The target is a LysR family transcriptional regulator from Burkholderiaceae.

Target sequence: MASDPIPAPDKPLDLLDVALFVRAALLANVTAAGREFGVSAAVASARIAQLERQLGARLLHRTTRRISLTQDGEGPMAHADTLLSAAEAARAWGGRGRTVPYGGLQ

Starting nanobody, numbered sequentially along its chain: EVQLVESGGGLVQAGESLRLSCAASGSISSSPYMGWYRQPPGKQREGVAAILKSGRTDYAESVKGRFAISKANAKNTVYLQMNSLRPEDTAVYYCKVYRGGTDYWGQGTQVTVSS

Computed backbone of the complex, before any changes:
């Protein structure tokens, strides 16, 4: 019996990639977006590019003069809004049962 | 093309509140996001608050809990409520609306907070 390779599952979207995309668009600045998540501008740019490859579309214009949402980025922005809101809700639920010894409020 | 006019800036004392308005010449209901940005004296323009088409909001850490962005689609207007103002909030505040692949910016309104 000839073997049929089982296709690899599609790689899930990375929440950090999605968050960086949204934040870079909102701040109009990839470097600033990266700083908020503790990654370099180069890493932030690479992660946004990874998301673009997964979605098959350019989501941001990224020139030396501007960072802005492309028209193809409009749909993914709306879905990213929903995804990130759900992730925040899940995190808030998990935080209800933990003790926070000092600071660290979000 | 969208034209934006900010208003509501001024001189206030620390701890007071201001409300900025940004009136757009066209519909904002289809915009995937819009926001407020500020340029403090001698510094680069920085993001302050954004509101997505869904109504979800996002804020710079420095203003979280003090500022609130909102919009009224029927009035084509974006608002920034600024409470508990500090001298560090002194800046020119700009409205931005994204539409159809382009960011549109207002002319800016000055906010000055004295101690």
């Amino acid at each position: 019996m000839a073997s049929d390779p089982i296709p690899a599952p599609d790689k899930p979207l990375d929440l950090l990639d999605v968050a960086l995309f949204v934040r870079a668009a909102l701040l109009a600045n990839v470097t600033a977006a990266g700083r908020e998540f503790g990654v370099s501008a180069a890493v932030a740019s690479a992660r946004i590019a990874q998301l673009e490859r997964q979605l098959g579309a350019r989501l941001l214009h990224r020139t030396t003069r501007r960072i802005s949402l492309t028209q193809d980025g409009e749909g993914p922005m709306a879905h990213a809004d929903t995804l990130l809101s759900a992730a925040e809700a899940a995190r808030a639920w998990g935080g209800r049962g933990r003790t926070v010894p000092y600071g660290g409020l979000q | 093309e969208v034209q934006l006019v900010e208003s509501g800036g001024g001189l206030v004392q620390a701890g007071e509140s201001l409300r900025l308005s940004c009136a757009a010449s066209g519909s904002i209901s289809s915009s995937p996001y819009m926001g407020w940005y500020r340029q403090p004296p001698g510094k680069q323009r920085e993001g302050v608050a954004a509101i997505l088409k869904s109504g979800r909001t996002d804020y710079a850490e420095s203003v979280k809990g003090r500022f609130a962005i909102s919009k009224a689609n029927a009035k084509n207007t974006v608002y920034l409520q600024m409470n508990s103002l500090r001298p560090e909030d002194t800046a020119v505040y700009y409205c931005k609306v994204y539409r159809g692949g382009t960011d549109y910016w207002g002319q800016g309104t000055q906010v000055t907070v004295s101690s």

All structures and effects on binding described here are computed predictions, not measurements.

## Mutant 1: Y98F

Following Y98F, the binder's predicted affinity for the target increases relative to the starting design. In CDR3, Y98 lies against the target's L69 and E74, hydrogen bonding to E74 and to the backbone of L69 and T70. Phenylalanine gives up these bonds but keeps the packing. Elsewhere, the backbones of the binder's S54 and G100 gain hydrogen bonds to the target's D81 and E74, respectively. The ring seems to matter more than its hydroxyl, whose bonds may not repay the cost of shedding water. This mutant becomes the best design so far.

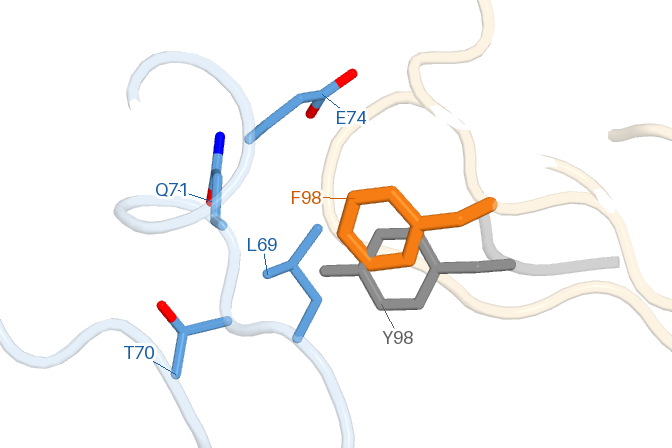
Y98F beside the target's L69, T70, Q71 and E74, with the old side chain in gray, the new one in orange and target residues in blue. Here and below, any dashes link polar atoms that lie close in one sampled model; the text goes by what most predictions agree on, which may be fewer bonds.

## Mutant 2: P32M and F98G

The P32M/F98G mutant is expected to be far less able to bind than the best design so far. In CDR1, M32 keeps proline's contacts with the target's E74 and M77 and also reaches A78. Glycine at 98, however, makes no lasting contact, and the binder's Y33 loses touch with the target's M77. The missing ring is the likelier cause, although the mutations are not tested separately. Neither is kept.

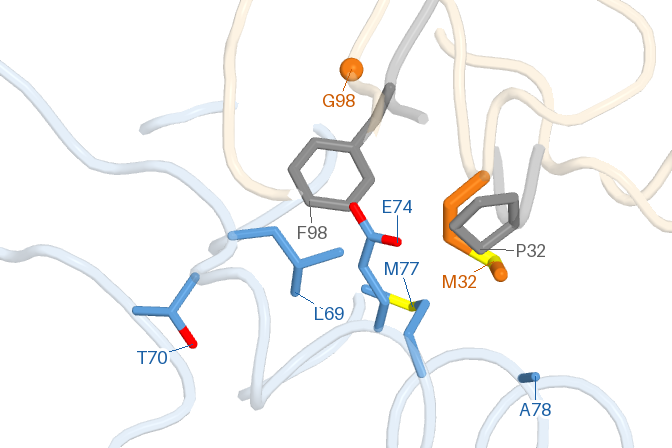
P32M and F98G with the target's L69, E74, M77 and A78.

## Mutant 3: D58Q and G100I

With D58Q and G100I included, the binder is predicted to fall far short of the best design so far. No reliable bound structure emerges, so only the old contacts offer clues. D58, in CDR2, rests against the target's R23 and L26 and forms a salt bridge with R23, which neutral glutamine cannot reproduce. Bulky isoleucine might also distort CDR3 where the G100 backbone bonds to the target's E74. Both mutations are dropped.

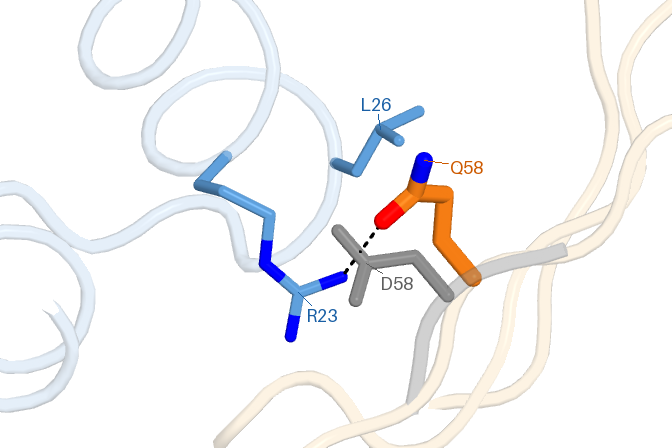
D58Q with the target's R23 and L26.

## Mutant 4: Y33W and F98L

After Y33W and F98L, the modelled binder holds the target much more loosely than the best design so far does, and its placement is uncertain. Y33, in CDR1, normally sits against a hydrophobic patch formed by the target's L26, L69 and M77, with F98 sharing L69. Tryptophan may crowd this patch, while leucine lacks the flat face of phenylalanine. Hydrophobicity alone appears insufficient, and the pair is discarded.

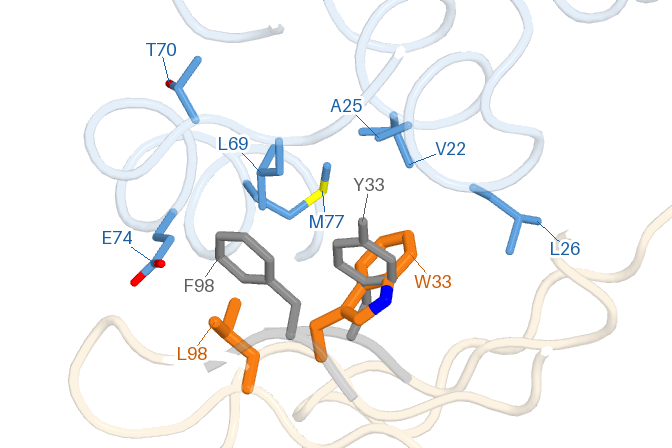
Y33W and F98L among the target's L26, L69, E74 and M77.

## Mutant 5: Y33F and F98S

Predicted affinity drops sharply from that of the best design so far following Y33F and F98S. F33 still meets the target's L26 and L69, exchanging M77 for A25, but the small, polar S98 finds no stable partner. The binder shifts, bringing its R56 against the target's D81 and breaking the S54 backbone bond to that residue. As with glycine, the lost packing at 98 is a plausible cause. The mutant is set aside.

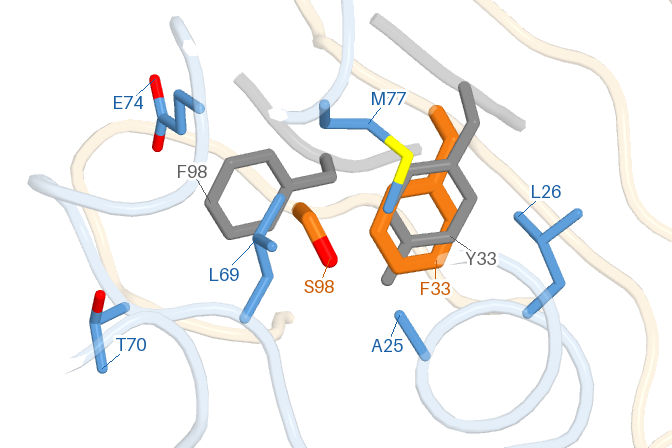
Y33F and F98S with the target's A25, L26, L69, E74 and M77.

## Mutant 6: F98I, G101L and D103N

Together, F98I, G101L and D103N are thought to leave the binder much less able to bind than the best design so far. The complex cannot be modelled with confidence. All lie in CDR3, where F98 covers the target's L69, the G101 backbone bonds to the target's E74, and D103 only grazes the target's S68. Losing the ring or stiffening the loop seems more consequential than altering that marginal contact. None is retained.

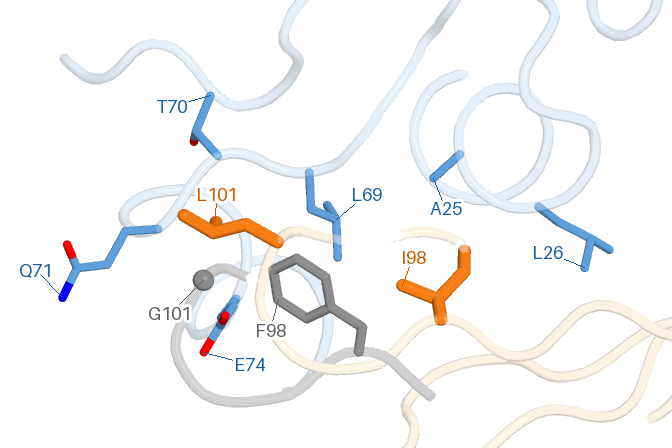
F98I and G101L near the target's L69, T70, Q71 and E74.

## Mutant 7: R56T, D58Y and F98Y

A binder carrying R56T, D58Y and F98Y is predicted to underperform the best design so far. In CDR2, R56 lies against the target's L84 and pairs with E88, whereas the shorter T56 touches and hydrogen bonds to D81 instead. Y58 adds packing against the target's V22 but cannot form the salt bridge with R23. Y98 recovers its original hydrogen bonds.

The binder moves, losing its Y33 contact with the target's M77 and the backbone bonds gained in mutant 1. The new contacts apparently do not compensate for these losses and the broken salt bridges, so the mutations are left behind.

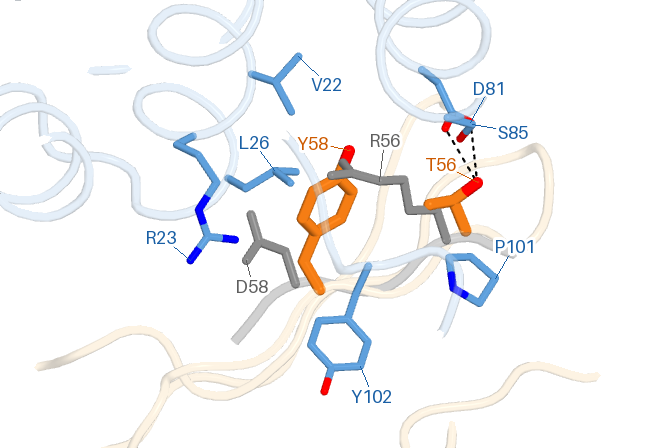
D58Y and R56T with the target's V22, R23, L26, D81 and S85.

## Mutant 8: L52Y, S54T and D58F

After L52Y, S54T and D58F, the binder's computed grip is far weaker than that of the best design so far, with no dependable binding geometry. In CDR2, L52 nestles against the target's L26, M77 and D81, and S54 hydrogen bonds to D81. Tyrosine may be too large at 52, and F58 removes the charge facing the target's R23. Threonine at 54 is the mildest change, but its effect cannot be separated. None goes forward.

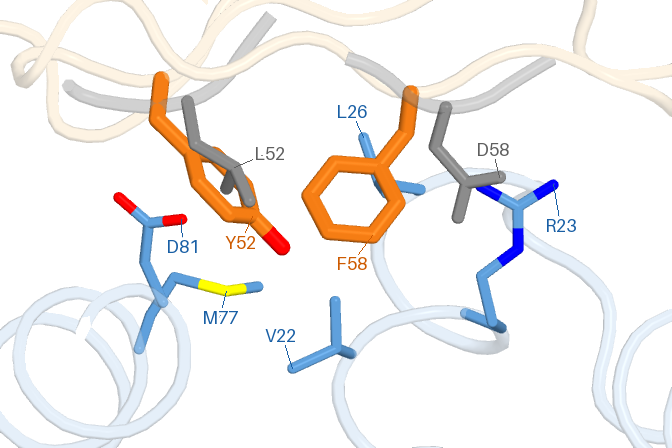
L52Y and D58F beside the target's R23, L26, M77 and D81.

## Mutant 9: Y33M and G100P

Following Y33M and G100P, predicted affinity falls far below that of the best design so far, and no convincing complex forms in the model. Flexible methionine may cover the target's L26, L69 and M77 less well than a ring does. Proline restricts the backbone and has no amide hydrogen, so it probably cannot preserve the bond from G100 to the target's E74. Both are rejected.

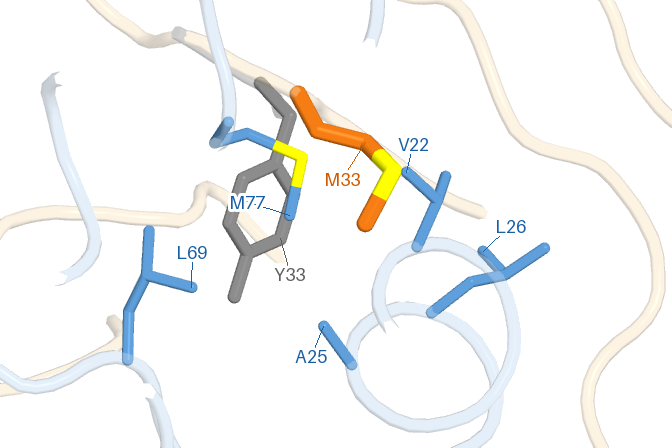
Y33M with the target's L26, L69 and M77.

## Mutant 10: F98E

F98E is expected to leave the binder far less able to bind than the best design so far. Although the bound position is unresolved, this single mutation ties the loss to residue 98. Glutamate puts a negative charge where the ring meets the target's nonpolar L69 and acidic E74, probably combining lost packing with repulsion. F98 stays.

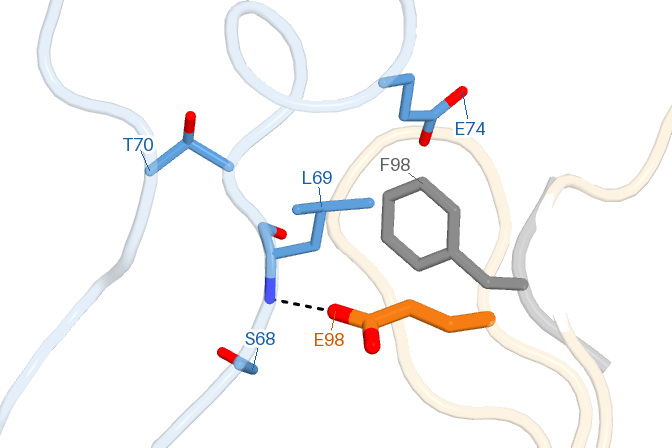
F98E beside the target's S68, L69, T70 and E74.

## Mutant 11: A50P, D58E and F98W

With A50P, D58E and F98W, the binder is predicted to trail the best design so far by a wide margin. P50, in CDR2, touches the target's L26 as alanine does. E58 keeps aspartate's contacts and adds a backbone bond to the target's R23. W98 retains the old packing, reaches the target's Q71 and bonds to its L69 backbone, while the binder's R56 gains a bond to the target's S85.

Against these gains, the binder's G100 and G101 both lose their backbone bonds to the target's E74. The larger ring may displace CDR3, or proline may strain the strand it sits in. The combination is not kept.

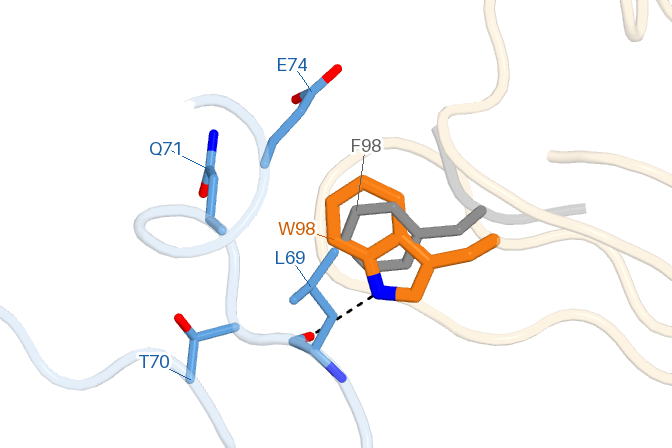
F98W against the target's L69, T70, Q71 and E74.

## Mutant 12: R56D and D58Q

After R56D and D58Q, the binder is expected to hold on much more loosely than the best design so far, and its orientation is unclear. Aspartate reverses the charge that pairs with the target's E88, near the also acidic D81, while glutamine neutralizes the partner of the target's R23. CDR2 presumably loses its electrostatic match to this surface. Neither mutation is adopted.

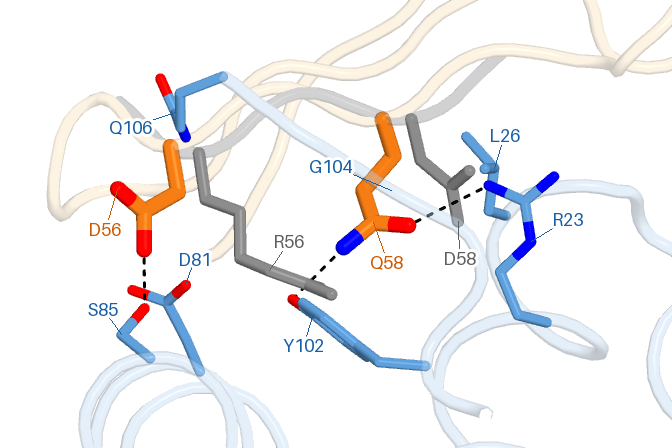
D58Q and R56D with the target's R23, L26, D81 and S85.

## Mutant 13: S54Q

Relative to the best design so far, predicted affinity decreases steeply following S54Q. Serine bonds to the target's D81 through both backbone and side chain. Glutamine keeps the backbone bond and rests against D81, but loses the side-chain bond. A short hydroxyl-bearing residue seems better placed to meet this helix carboxylate than a long amide. The mutation is dropped.

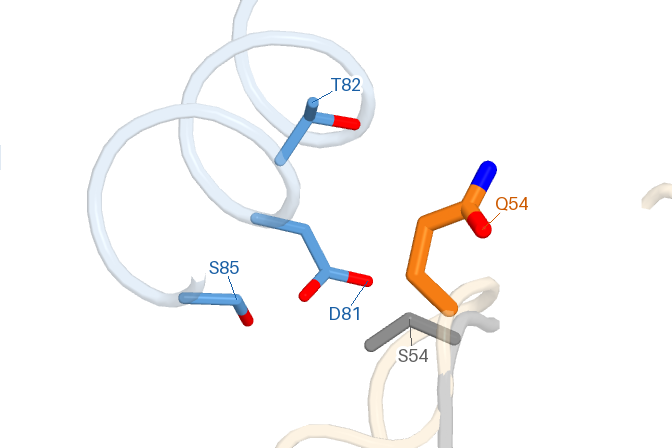
S54Q with the target's D81, T82 and S85.

## Mutant 14: S54T and D58E

The S54T/D58E mutant is thought to be better able to bind than the best design so far. T54 preserves serine's bonds to the target's D81, packs against it and adds a hydrogen bond to S85. E58 keeps the salt bridge with the target's R23 and the packing against R23 and L26. Each conserves the working chemical group and may refine the fit, though neither can take sole credit. Both are carried forward, which suggests that their companions account for the losses in mutants 8 and 11.

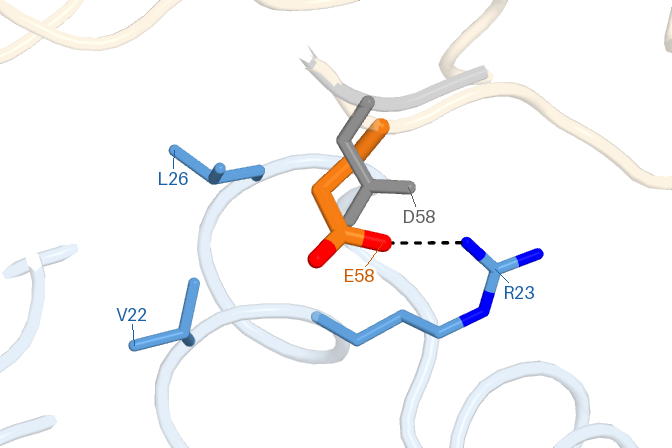
D58E beside the target's V22, R23 and L26.

## Mutant 15: T54V, R56D and Y59R

With T54V, R56D and Y59R present, the binder is predicted to perform far worse than the best design so far. Its docking is too uncertain to assign new contacts. Valine has threonine's shape but no hydroxyl for the target's D81 and S85, and D56 again replaces attraction to the target's E88 with likely repulsion. In CDR2, Y59 bonds through its backbone to the target's R23, so arginine here could bring like charges together. All are discarded.

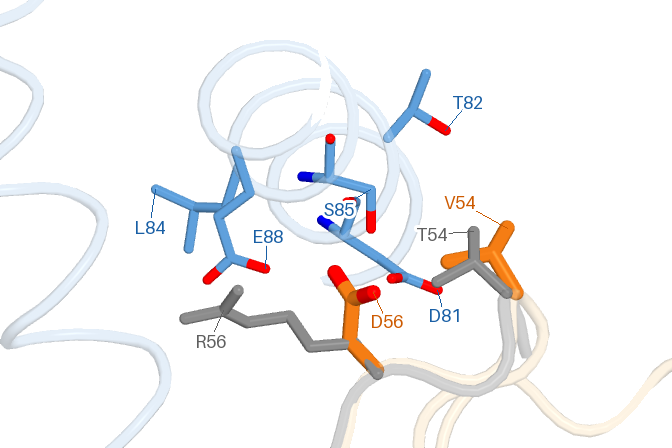
T54V and R56D, overlaid on the earlier design's pose, with the target's D81, L84, S85 and E88.

## Mutant 16: P32T, Y33F and T54S

After P32T, Y33F and T54S, the modelled binder holds the target more tightly than the best design so far does. T32 keeps proline's packing against the target's E74 and M77 and adds a hydrogen bond to E74. F33 touches the target's L26 and L69 just as Y33 does in the parent design, suggesting that the hydroxyl is dispensable. S54 still bonds to the target's D81, but gives up the packing there and the bond to S85. The new bond from T32 may contribute, but no mutation is isolated. All are carried forward.

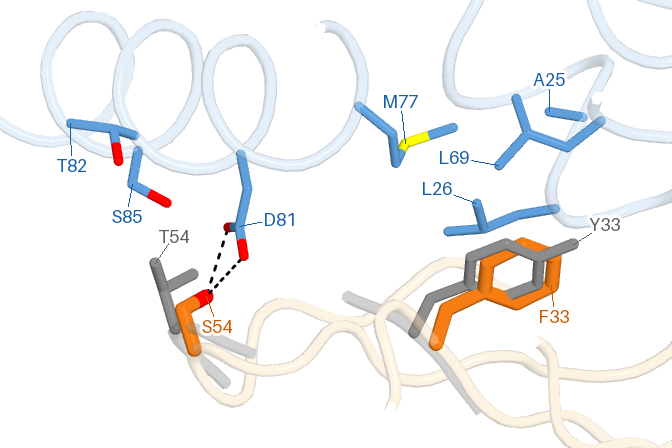
T54S and Y33F with the target's L26, L69, M77, D81 and S85.

## Mutant 17: G101L

Following G101L, computed affinity is much lower than for the best design so far, and no trustworthy complex is found. The binder's G101 bonds to the target's E74 through its backbone. Glycine permits tight turns and close approaches that leucine may obstruct, an effect that could also contribute in mutant 6. G101 remains.

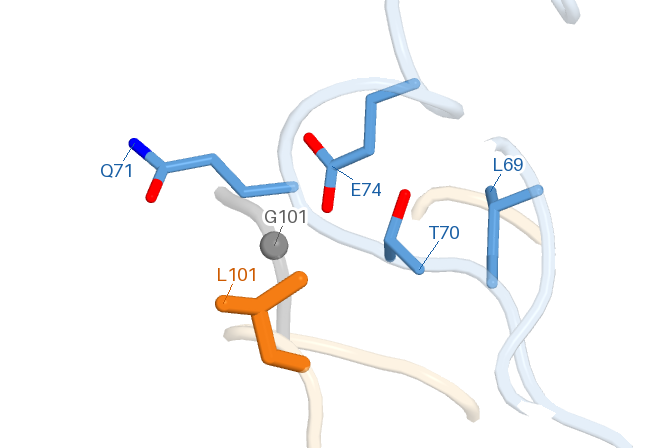
G101L near the target's L69, T70, Q71 and E74.

## Mutant 18: R56N and F98Y

R56N and F98Y are predicted to leave the binder far less able to bind than the best design so far. N56 trades arginine's contacts with the target's L84 and E88 for packing against D81 and hydrogen bonds to D81 and S85. Y98 again bonds to the target's L69, T70 and E74, but the binder's T32 loses contact with E74, and its S54 backbone lets go of D81. As in mutant 7, the new hydrogen bonds seem poor compensation for what is lost. Neither mutation is kept.

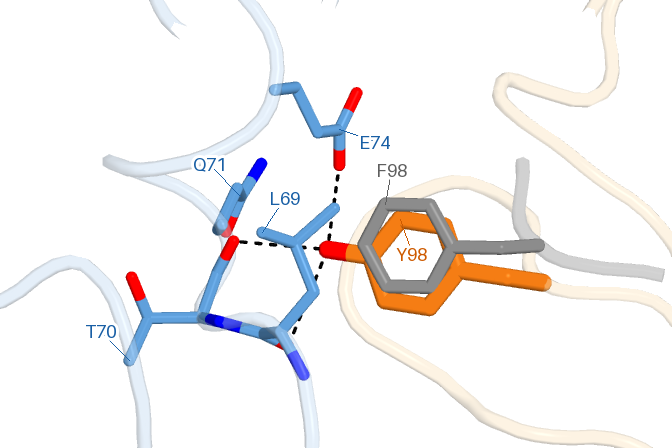
F98Y with the target's L69, T70, Q71 and E74.

## What the predictions favor

The best design overall is mutant 16. It differs from the start by P32T, Y33F, D58E and Y98F, and is predicted to bind far better, through a confidently modelled interface.

Final sequence: EVQLVESGGGLVQAGESLRLSCAASGSISSSTFMGWYRQPPGKQREGVAAILKSGRTEYAESVKGRFAISKANAKNTVYLQMNSLRPEDTAVYYCKVFRGGTDYWGQGTQVTVSS

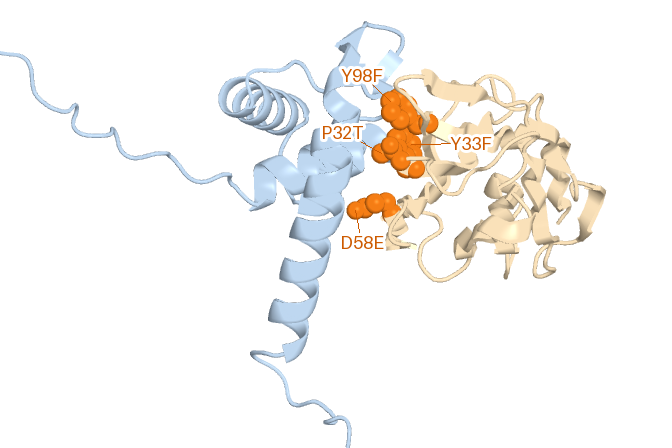
The whole final complex, with the target in pale blue, the binder in pale orange and the side chains that differ from the start as orange spheres.

The predictions favor a binder that covers the target's L26, L69 and M77 with well-fitted hydrophobic side chains: phenylalanine at 98, phenylalanine or tyrosine at 33, and the original A50 and L52. Position 98 looks especially selective, since every mutant with a smaller, larger or more polar residue there fares worse. In the framework, the binder's Y37 and G47 bond to the backbone of the target's L26 and L27, and its K64 pairs with the target's E36, although these positions are untested.

Around this core, the target's charges call for matching partners. Its R23 favors an acidic residue at 58, its E88 an arginine at 56, and its D81 a serine or threonine at 54. Its E74 is well served by threonine at 32 and the backbones of glycines 100 and 101. The predictions argue against replacing those glycines, lengthening residue 54, neutralizing or reversing the CDR2 charges, or adding contacts at the expense of the backbone bonds to E74 and D81.